# Fitting a nanobody to a DUF3297 family protein

A binder at this site on a DUF3297 family protein from Bosea must cover hydrophobic side chains that lie among glutamates and exposed backbone. Burying the former is favorable, but polar groups stripped of water need new hydrogen-bond partners. All structures and binding changes here are computed predictions, not laboratory measurements.

Target sequence: MTETLPDRLSSNPNSPFYNEELLAKDIGVRFKGAEKTNVEEYCVSEGWVRLTAGNAKDRHGNPMTIKLKGTVEPYFRKAD

Starting nanobody: QVQLVESGGGLVQAGGSLRLSCAASGIPSSYYLLAWYRQDPGKQRALVARISPRGRTYYDDSVKGRFTISRDNAKNTVHLQMNSLKPEDTAVYYCNAARLLGRLSYWGQGTQVTVSS

Folding the sequences together gives this model.
């Protein structure tokens, strides 16, 4: 209630949109009305999520990701 | 496919030390909060310590100054150094990985820590 989620947030620690204080607060993401569990980054205004592709990694050891366009709704998980 | 495996538990005398380790496979741990929880019989699991991908830590007040959590993102491991152990630290300790974005969490099977007086 006292805090709002930003338009864009990344869990990639190398991203300028990384915010460790917010990320520690148990954030969920709905995409096209469905809960997504493997989100790396979202942007509400541009309408996309970036998802990790299982445990696949690129040649530099970074997790592989895919970007999907659609309606994004991030939220704080509330206590019951 | 996803697997968290704890090790390092056991029996130790009061005042002693143990180092718990958890190896995570099947997840890119850099996208997860890693944590240790404990469970007493008949109770819910309680957070003991948590560490973010960049190393920010949290400790329950009962363990501050005695326990140290650390992680190695390249090896997908998390550790709990437990010093100055007390009989009340006796519990099953669980490794936990919680997704930073999205509601996804994984648990290990637990490792017993027993502290004798």
């Amino acid at each position: 209630m006292t805090e709002t989620l930003p338009d864009r947030l990344s869990s990639n620690p190398n991203s300028p949109f990384y915010n460790e204080e917010l990320l520690a607060k148990d954030i969920g993401v709905r995409f096209k009305g469905a809960e997504k569990t493997n989100v790396e980054e979202y942007c509400v205004s541009e309408g996309w999520v970036r998802l990790t592709a299982g445990n696949a990694k690129d040649r530099h050891g970074n997790p592989m990701t895919i970007k999907l366009k659609g309606t994004v709704e991030p939220y704080f998980r509330k206590a019951d | 496919q996803v697997q968290l495996v704890e090790s390092g538990g056991g029996l130790v005398q009061a005042g002693g030390s143990l180092r718990l380790s958890c190896a995570a496979s099947g997840i890119p741990s850099s996208y997860y909060l890693l944590a240790w929880y404990r469970q007493d019989p008949g109770k819910q699991r309680a957070l003991v310590a948590r560490i973010s991908p960049r190393g920010r830590t949290y400790y329950d007040d009962s363990v501050k100054g005695r326990f140290t959590i650390s992680r190695d993102n390249a090896k997908n491991t998390v550790h709990l150094q437990m010093n100055s152990l007390k009989p009340e630290d006796t519990a099953v300790y669980y490794c936990n990985a919680a997704r930073l974005l999205g509601r996804l969490s994984y648990w290990g099977q637990g490792t017993q820590v027993t502290v004798s007086s």

Numbering runs sequentially along each chain rather than by an antibody scheme, and residues belong to the binder unless labelled as the target's. Each mutant is compared with the reference, the best design so far.

## Contacts across the three binding loops

According to the prediction, L33E + R99N + L100W makes the binder worse at holding the target. In CDR3, R99 originally hydrogen-bonds to target T52 and the backbone of target N38 and V39, while L100 rests against target S11 and L23. In CDR1, L33 grazes target L23 and A24. The mutant cannot be placed reliably, but asparagine's shorter reach, tryptophan's bulk or glutamate's charge could each be responsible.

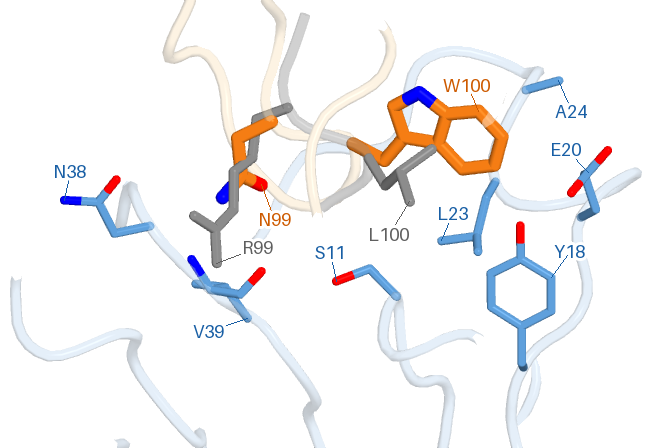
R99N + L100W near target S11, L23, N38 and V39, with old side chains gray, new ones orange and target residues blue. Here and below, any dashes link polar atoms that lie close in one sampled model; only those that persist from model to model count as bonds in the text.

The model suggests that S30R + S52D leaves affinity lower than before. S30 only brushes target S11 and P13, whereas S52 in CDR2 hydrogen-bonds to target E20. The new arrangement is uncertain, though aspartate would plausibly repel that glutamate.

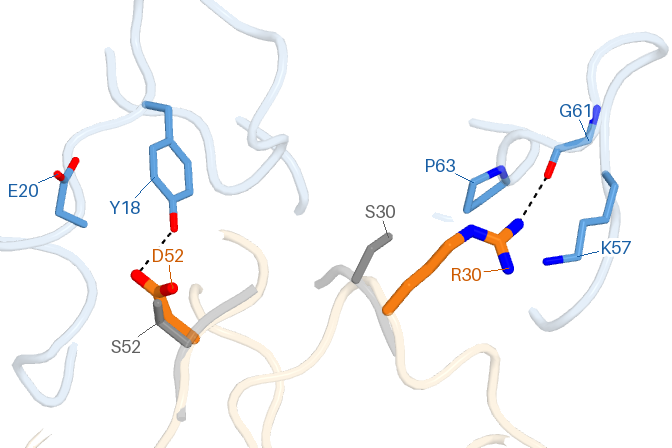
S30R + S52D with target Y18, E20, K57 and P63.

Carrying G55Y + L101N, the binder is predicted to bind worse than the reference. G55 lies at the fringe near target E20, but L101 nestles among target L9, L23, I27, V39 and Y42. No dependable pose emerges. Polar asparagine probably suits this hydrophobic pocket poorly, although the added tyrosine may also matter.

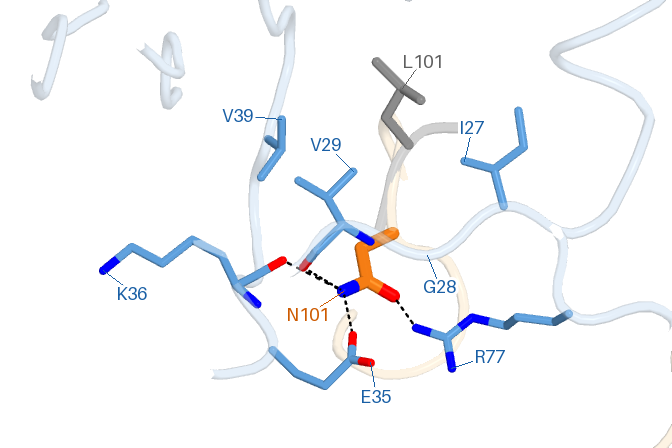
L101N with target I27, V29 and V39.

With P28T + S52T, the binder is expected to bind more strongly. T52 keeps serine's hydrogen bond to target E20 while adding a methyl group. Nearby, R54 gains contact and a backbone hydrogen bond with target E20, and R56 reaches target E21. In CDR1, T28 trades proline's packing against target P63 for glancing contacts with target N55, K57 and P63. L101 loses target S10. A better-seated CDR2 may explain the gain, but neither swap is tested alone. Both enter the reference.

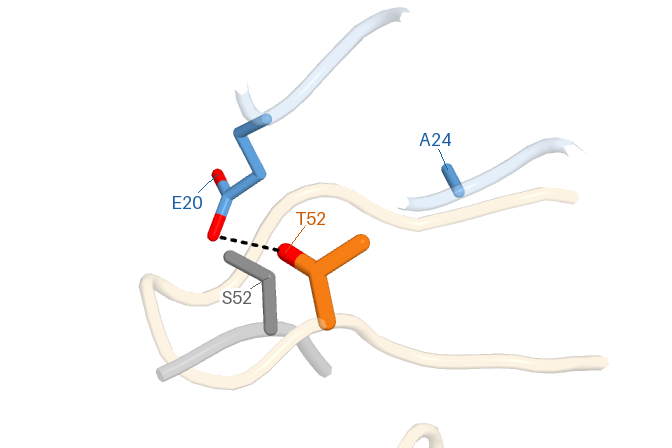
S52T with target E20 and A24.

## CDR1 and the flank of CDR3

Once Y31M + G102Y is introduced, the nanobody becomes a weaker binder in the model. Y31 hydrogen-bonds to target E40 and lies against target S11, T52 and P63, while G102 pairs its backbone with that of target I27. The mutant's contacts are unresolved, but methionine lacks the hydroxyl donor, and tyrosine may crowd the backbone pairing.

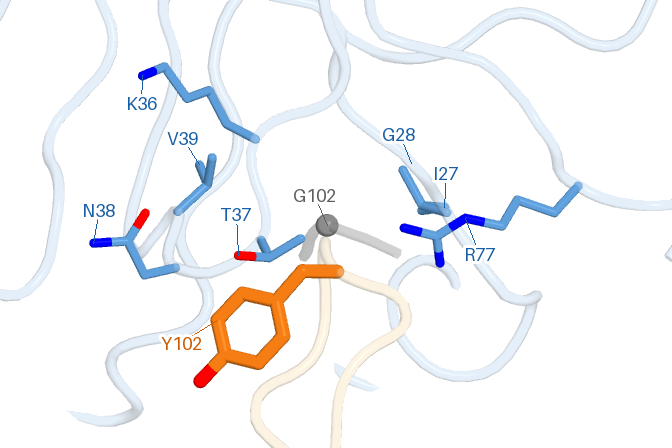
G102Y with target I27, G28, T37 and V39.

The prediction is that Y31H + L101I + R103G loosens the binder's hold. These swaps shrink the ring facing target E40, reshape the pocket residue and remove an arginine lying against target Y75 and the similarly charged target R77. Without a trustworthy pose, the contacts do not explain the loss.

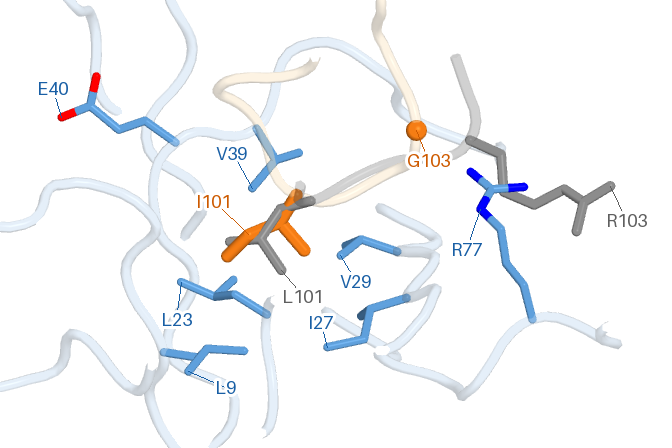
L101I + R103G with target L9, L23, I27, V39 and R77.

The model suggests that Y32R + R56D + R103L leaves affinity far lower. Y32 has no stable partner, R56 touches target E21, and R103 meets target Y75 and R77. The mutant's position is uncertain, but an aspartate near target E20 and E21 could be repelled.

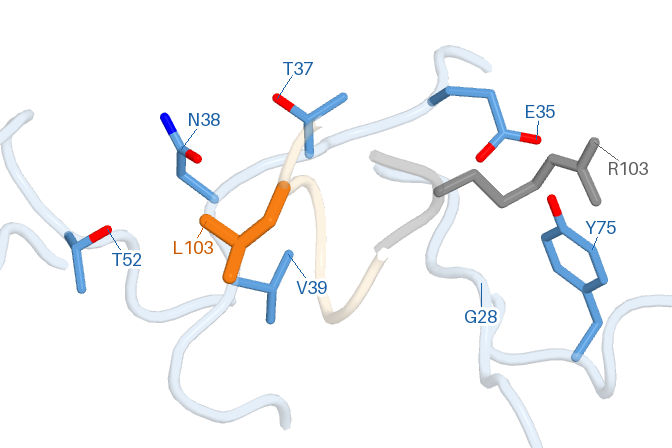
R103L, laid onto the earlier design's pose, with target E35, T37 and Y75.

Carrying Y31H + Y32L, the binder is predicted to bind better than the reference. H31 preserves the hydrogen bond to target E40 and contact with target P63, while exchanging target S11 and T52 for target N12, P13 and N62. P53 now meets target P13 and Y18, and T28 settles against target P63, although R54 loses target E20 and L33 loses target A24. The smaller ring may fit these target loops more closely. L32 makes no lasting contact but could influence loop shape, so the credit stays with the pair. Both swaps are carried forward.

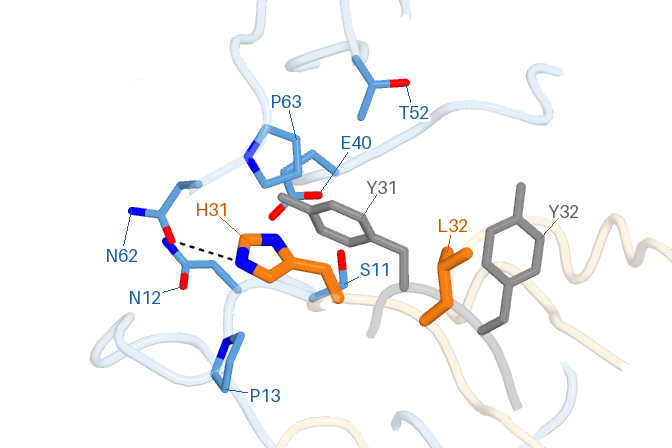
Y31H + Y32L with target N12, P13, E40, N62 and P63.

## Around the target's P13 loop and E20

With T52N + R54Q, the binder is expected to bind far less strongly. T52 hydrogen-bonds to target E20, and R54 bonds to the backbone of target P13 while lying against target Y18. The mutant has no reliable placement. Both amides can donate hydrogen bonds, but perhaps not at the required distances and angles.

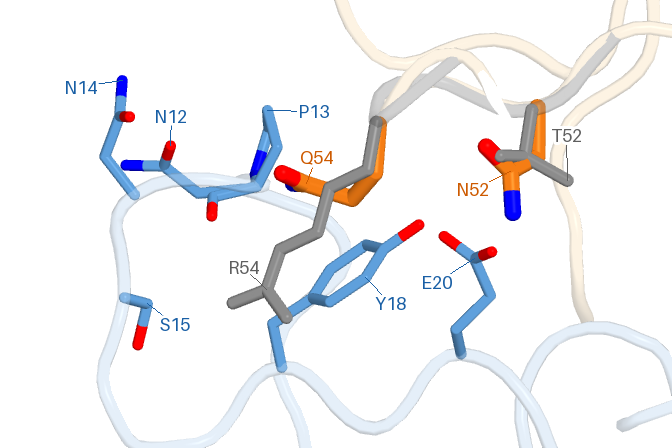
T52N + R54Q, laid onto the earlier design's pose, with target P13, Y18 and E20.

Once R54M + G102A is introduced, the nanobody becomes a weaker binder by prediction. M54 touches target P13, Y18 and E20 but lacks arginine's hydrogen bond, and P53 loses target Y18. A102 keeps the backbone bond to target I27 and adds contact with target T37 and V39. The extra packing apparently fails to repay what is lost.

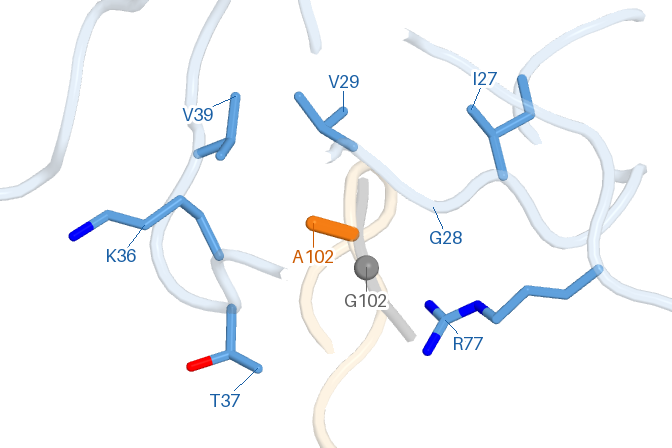
G102A with target I27, T37 and V39.

According to the prediction, H31K + T52S makes the binder much worse at holding the target. H31 sits among target N12, P13, N62 and P63, and T52 engages target E20. The new contacts cannot be established. Lysine might pair with target E40 yet miss the ring's packing, while serine gives up threonine's methyl group.

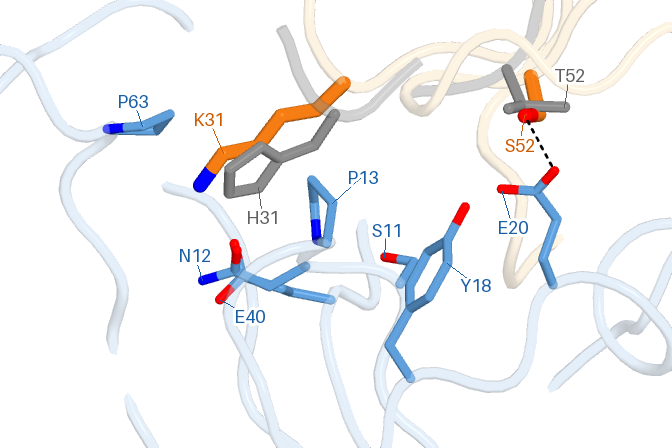
H31K + T52S with target N12, P13, E20, E40 and P63.

The model suggests that H31N + L100Q leaves affinity far below that of the reference. The swaps remove the ring beside target P13 and P63 and put an amide where leucine covers target S11 and L23. Lost packing is a reasonable inference, though the pose is too uncertain to confirm it.

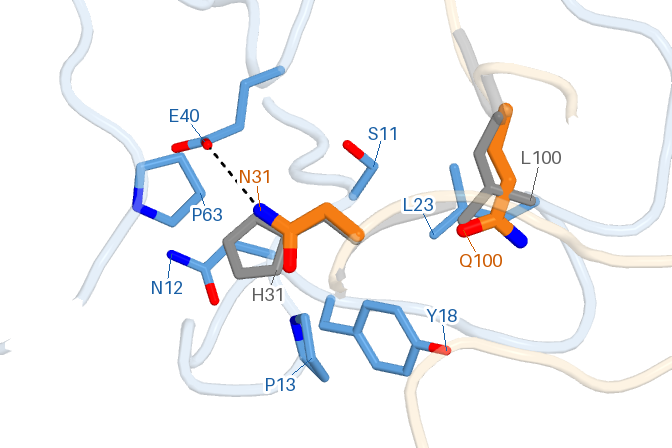
H31N + L100Q with target S11, P13, L23, E40 and P63.

## CDR3 at the pocket and its rim

Carrying P53L + L101Q, the binder is computed to bind far worse than the reference. P53 rests on target P13 and Y18, and L101 fills the hydrophobic pocket. The mutant cannot be positioned with confidence. Burying glutamine's amide may be costly, as may losing proline's rigidity.

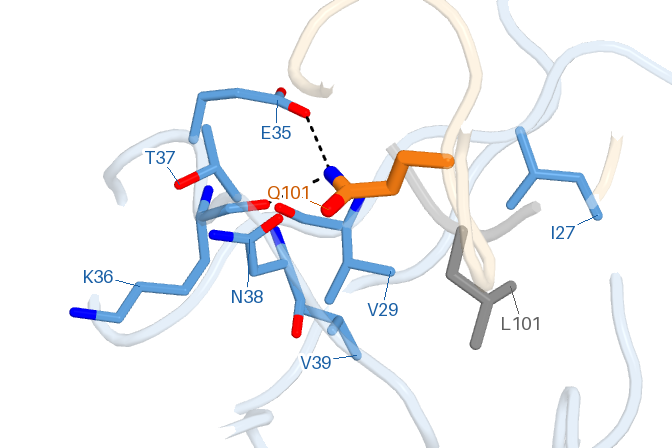
L101Q with target I27, V29, T37 and V39.

With R56I + L101P, the binder is expected to bind much less strongly. Isoleucine removes the positive charge beside target E20, while proline shortens the side chain reaching toward target L9, L23 and Y42 and constrains the backbone. Either could hurt, and no reliable structure distinguishes them.

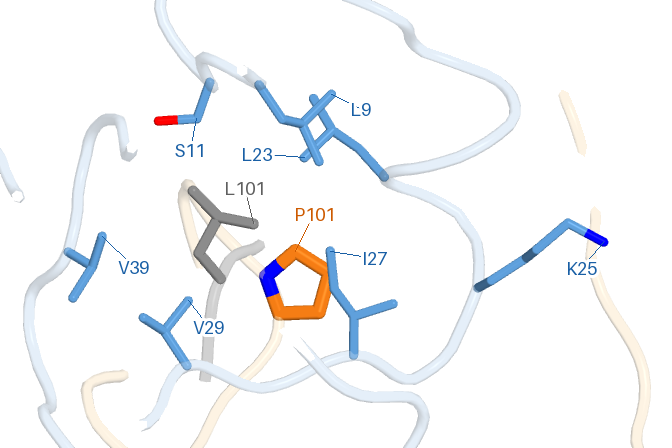
L101P with target L9, L23, I27 and V39.

Once L100G + L104F is introduced, the nanobody becomes a far weaker binder in the model. L100 covers target S11 and L23, and L104 leans on target T37. The resulting geometry is unclear, but glycine may uncover the first surface and loosen CDR3, while phenylalanine may crowd the second.

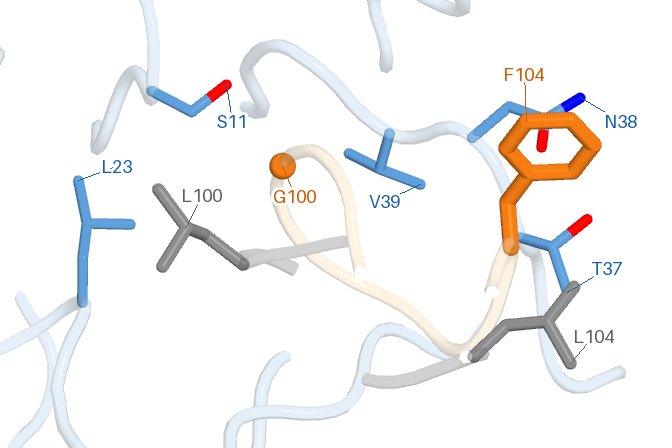
L100G + L104F with target S11, L23 and T37.

According to the prediction, R99F + L101I + R103G makes the binder far better at holding the target. R99 touches only target N38 in the reference, whereas F99 also reaches target T52. I101 stays in the pocket, trading target I27 for target S10, and forms a backbone hydrogen bond with target V39. G103 gives up arginine's bond to the backbone of target K25, and both G103 and L104 now pair with the backbone of target T37. Contact with target S11 passes from L100 to H31.

Closer backbone pairing plausibly drives the gain, and all three swaps are kept. L101I + R103G fares worse in the earlier mutant that retains Y32 and R99, so its value seems to depend on its neighbors.

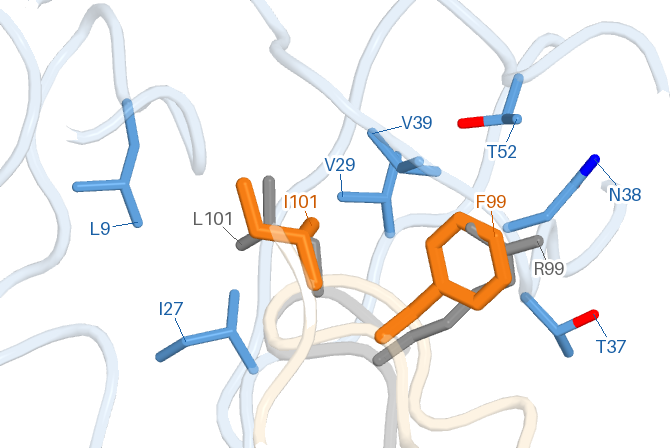
R99F + L101I with target L9, T37, N38, V39 and T52.

## The interface as a whole

The best design carries P28T + Y31H + Y32L + S52T + R99F + L101I + R103G. Its interface is modelled with confidence, and it is predicted to bind far better than the starting nanobody.

Final sequence: QVQLVESGGGLVQAGGSLRLSCAASGITSSHLLLAWYRQDPGKQRALVARITPRGRTYYDDSVKGRFTISRDNAKNTVHLQMNSLKPEDTAVYYCNAAFLIGGLSYWGQGTQVTVSS

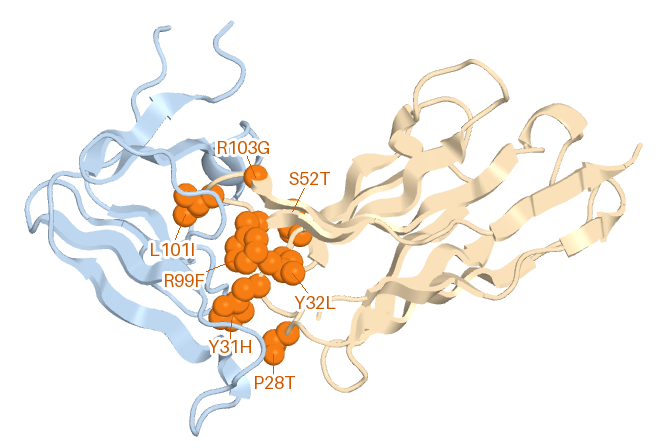
The final complex, with the target pale blue, the binder pale orange and side chains that differ from the start as orange spheres.

Because every mutant combines swaps, preferences at single positions remain inferences. In CDR3, the predictions favor a branched hydrophobic residue at 101 for the pocket of target L9, L23, V39 and Y42, supported by leucine at 100 and phenylalanine at 99. Glycines at 102 and 103 suit a loop whose backbone, from 101 to 104, pairs with target I27, T37 and V39.

Elsewhere they favor hydrogen-bond donors that also pack well: histidine at 31 for target E40 and N62, threonine at 52 for target E20, and arginine at 54, beside P53, for the target's P13 loop. They disfavor designs with amides or proline at 101, acidic residues facing target E20 and E21, loss of leucine at 100, or added packing bought at the price of the R54 hydrogen bond.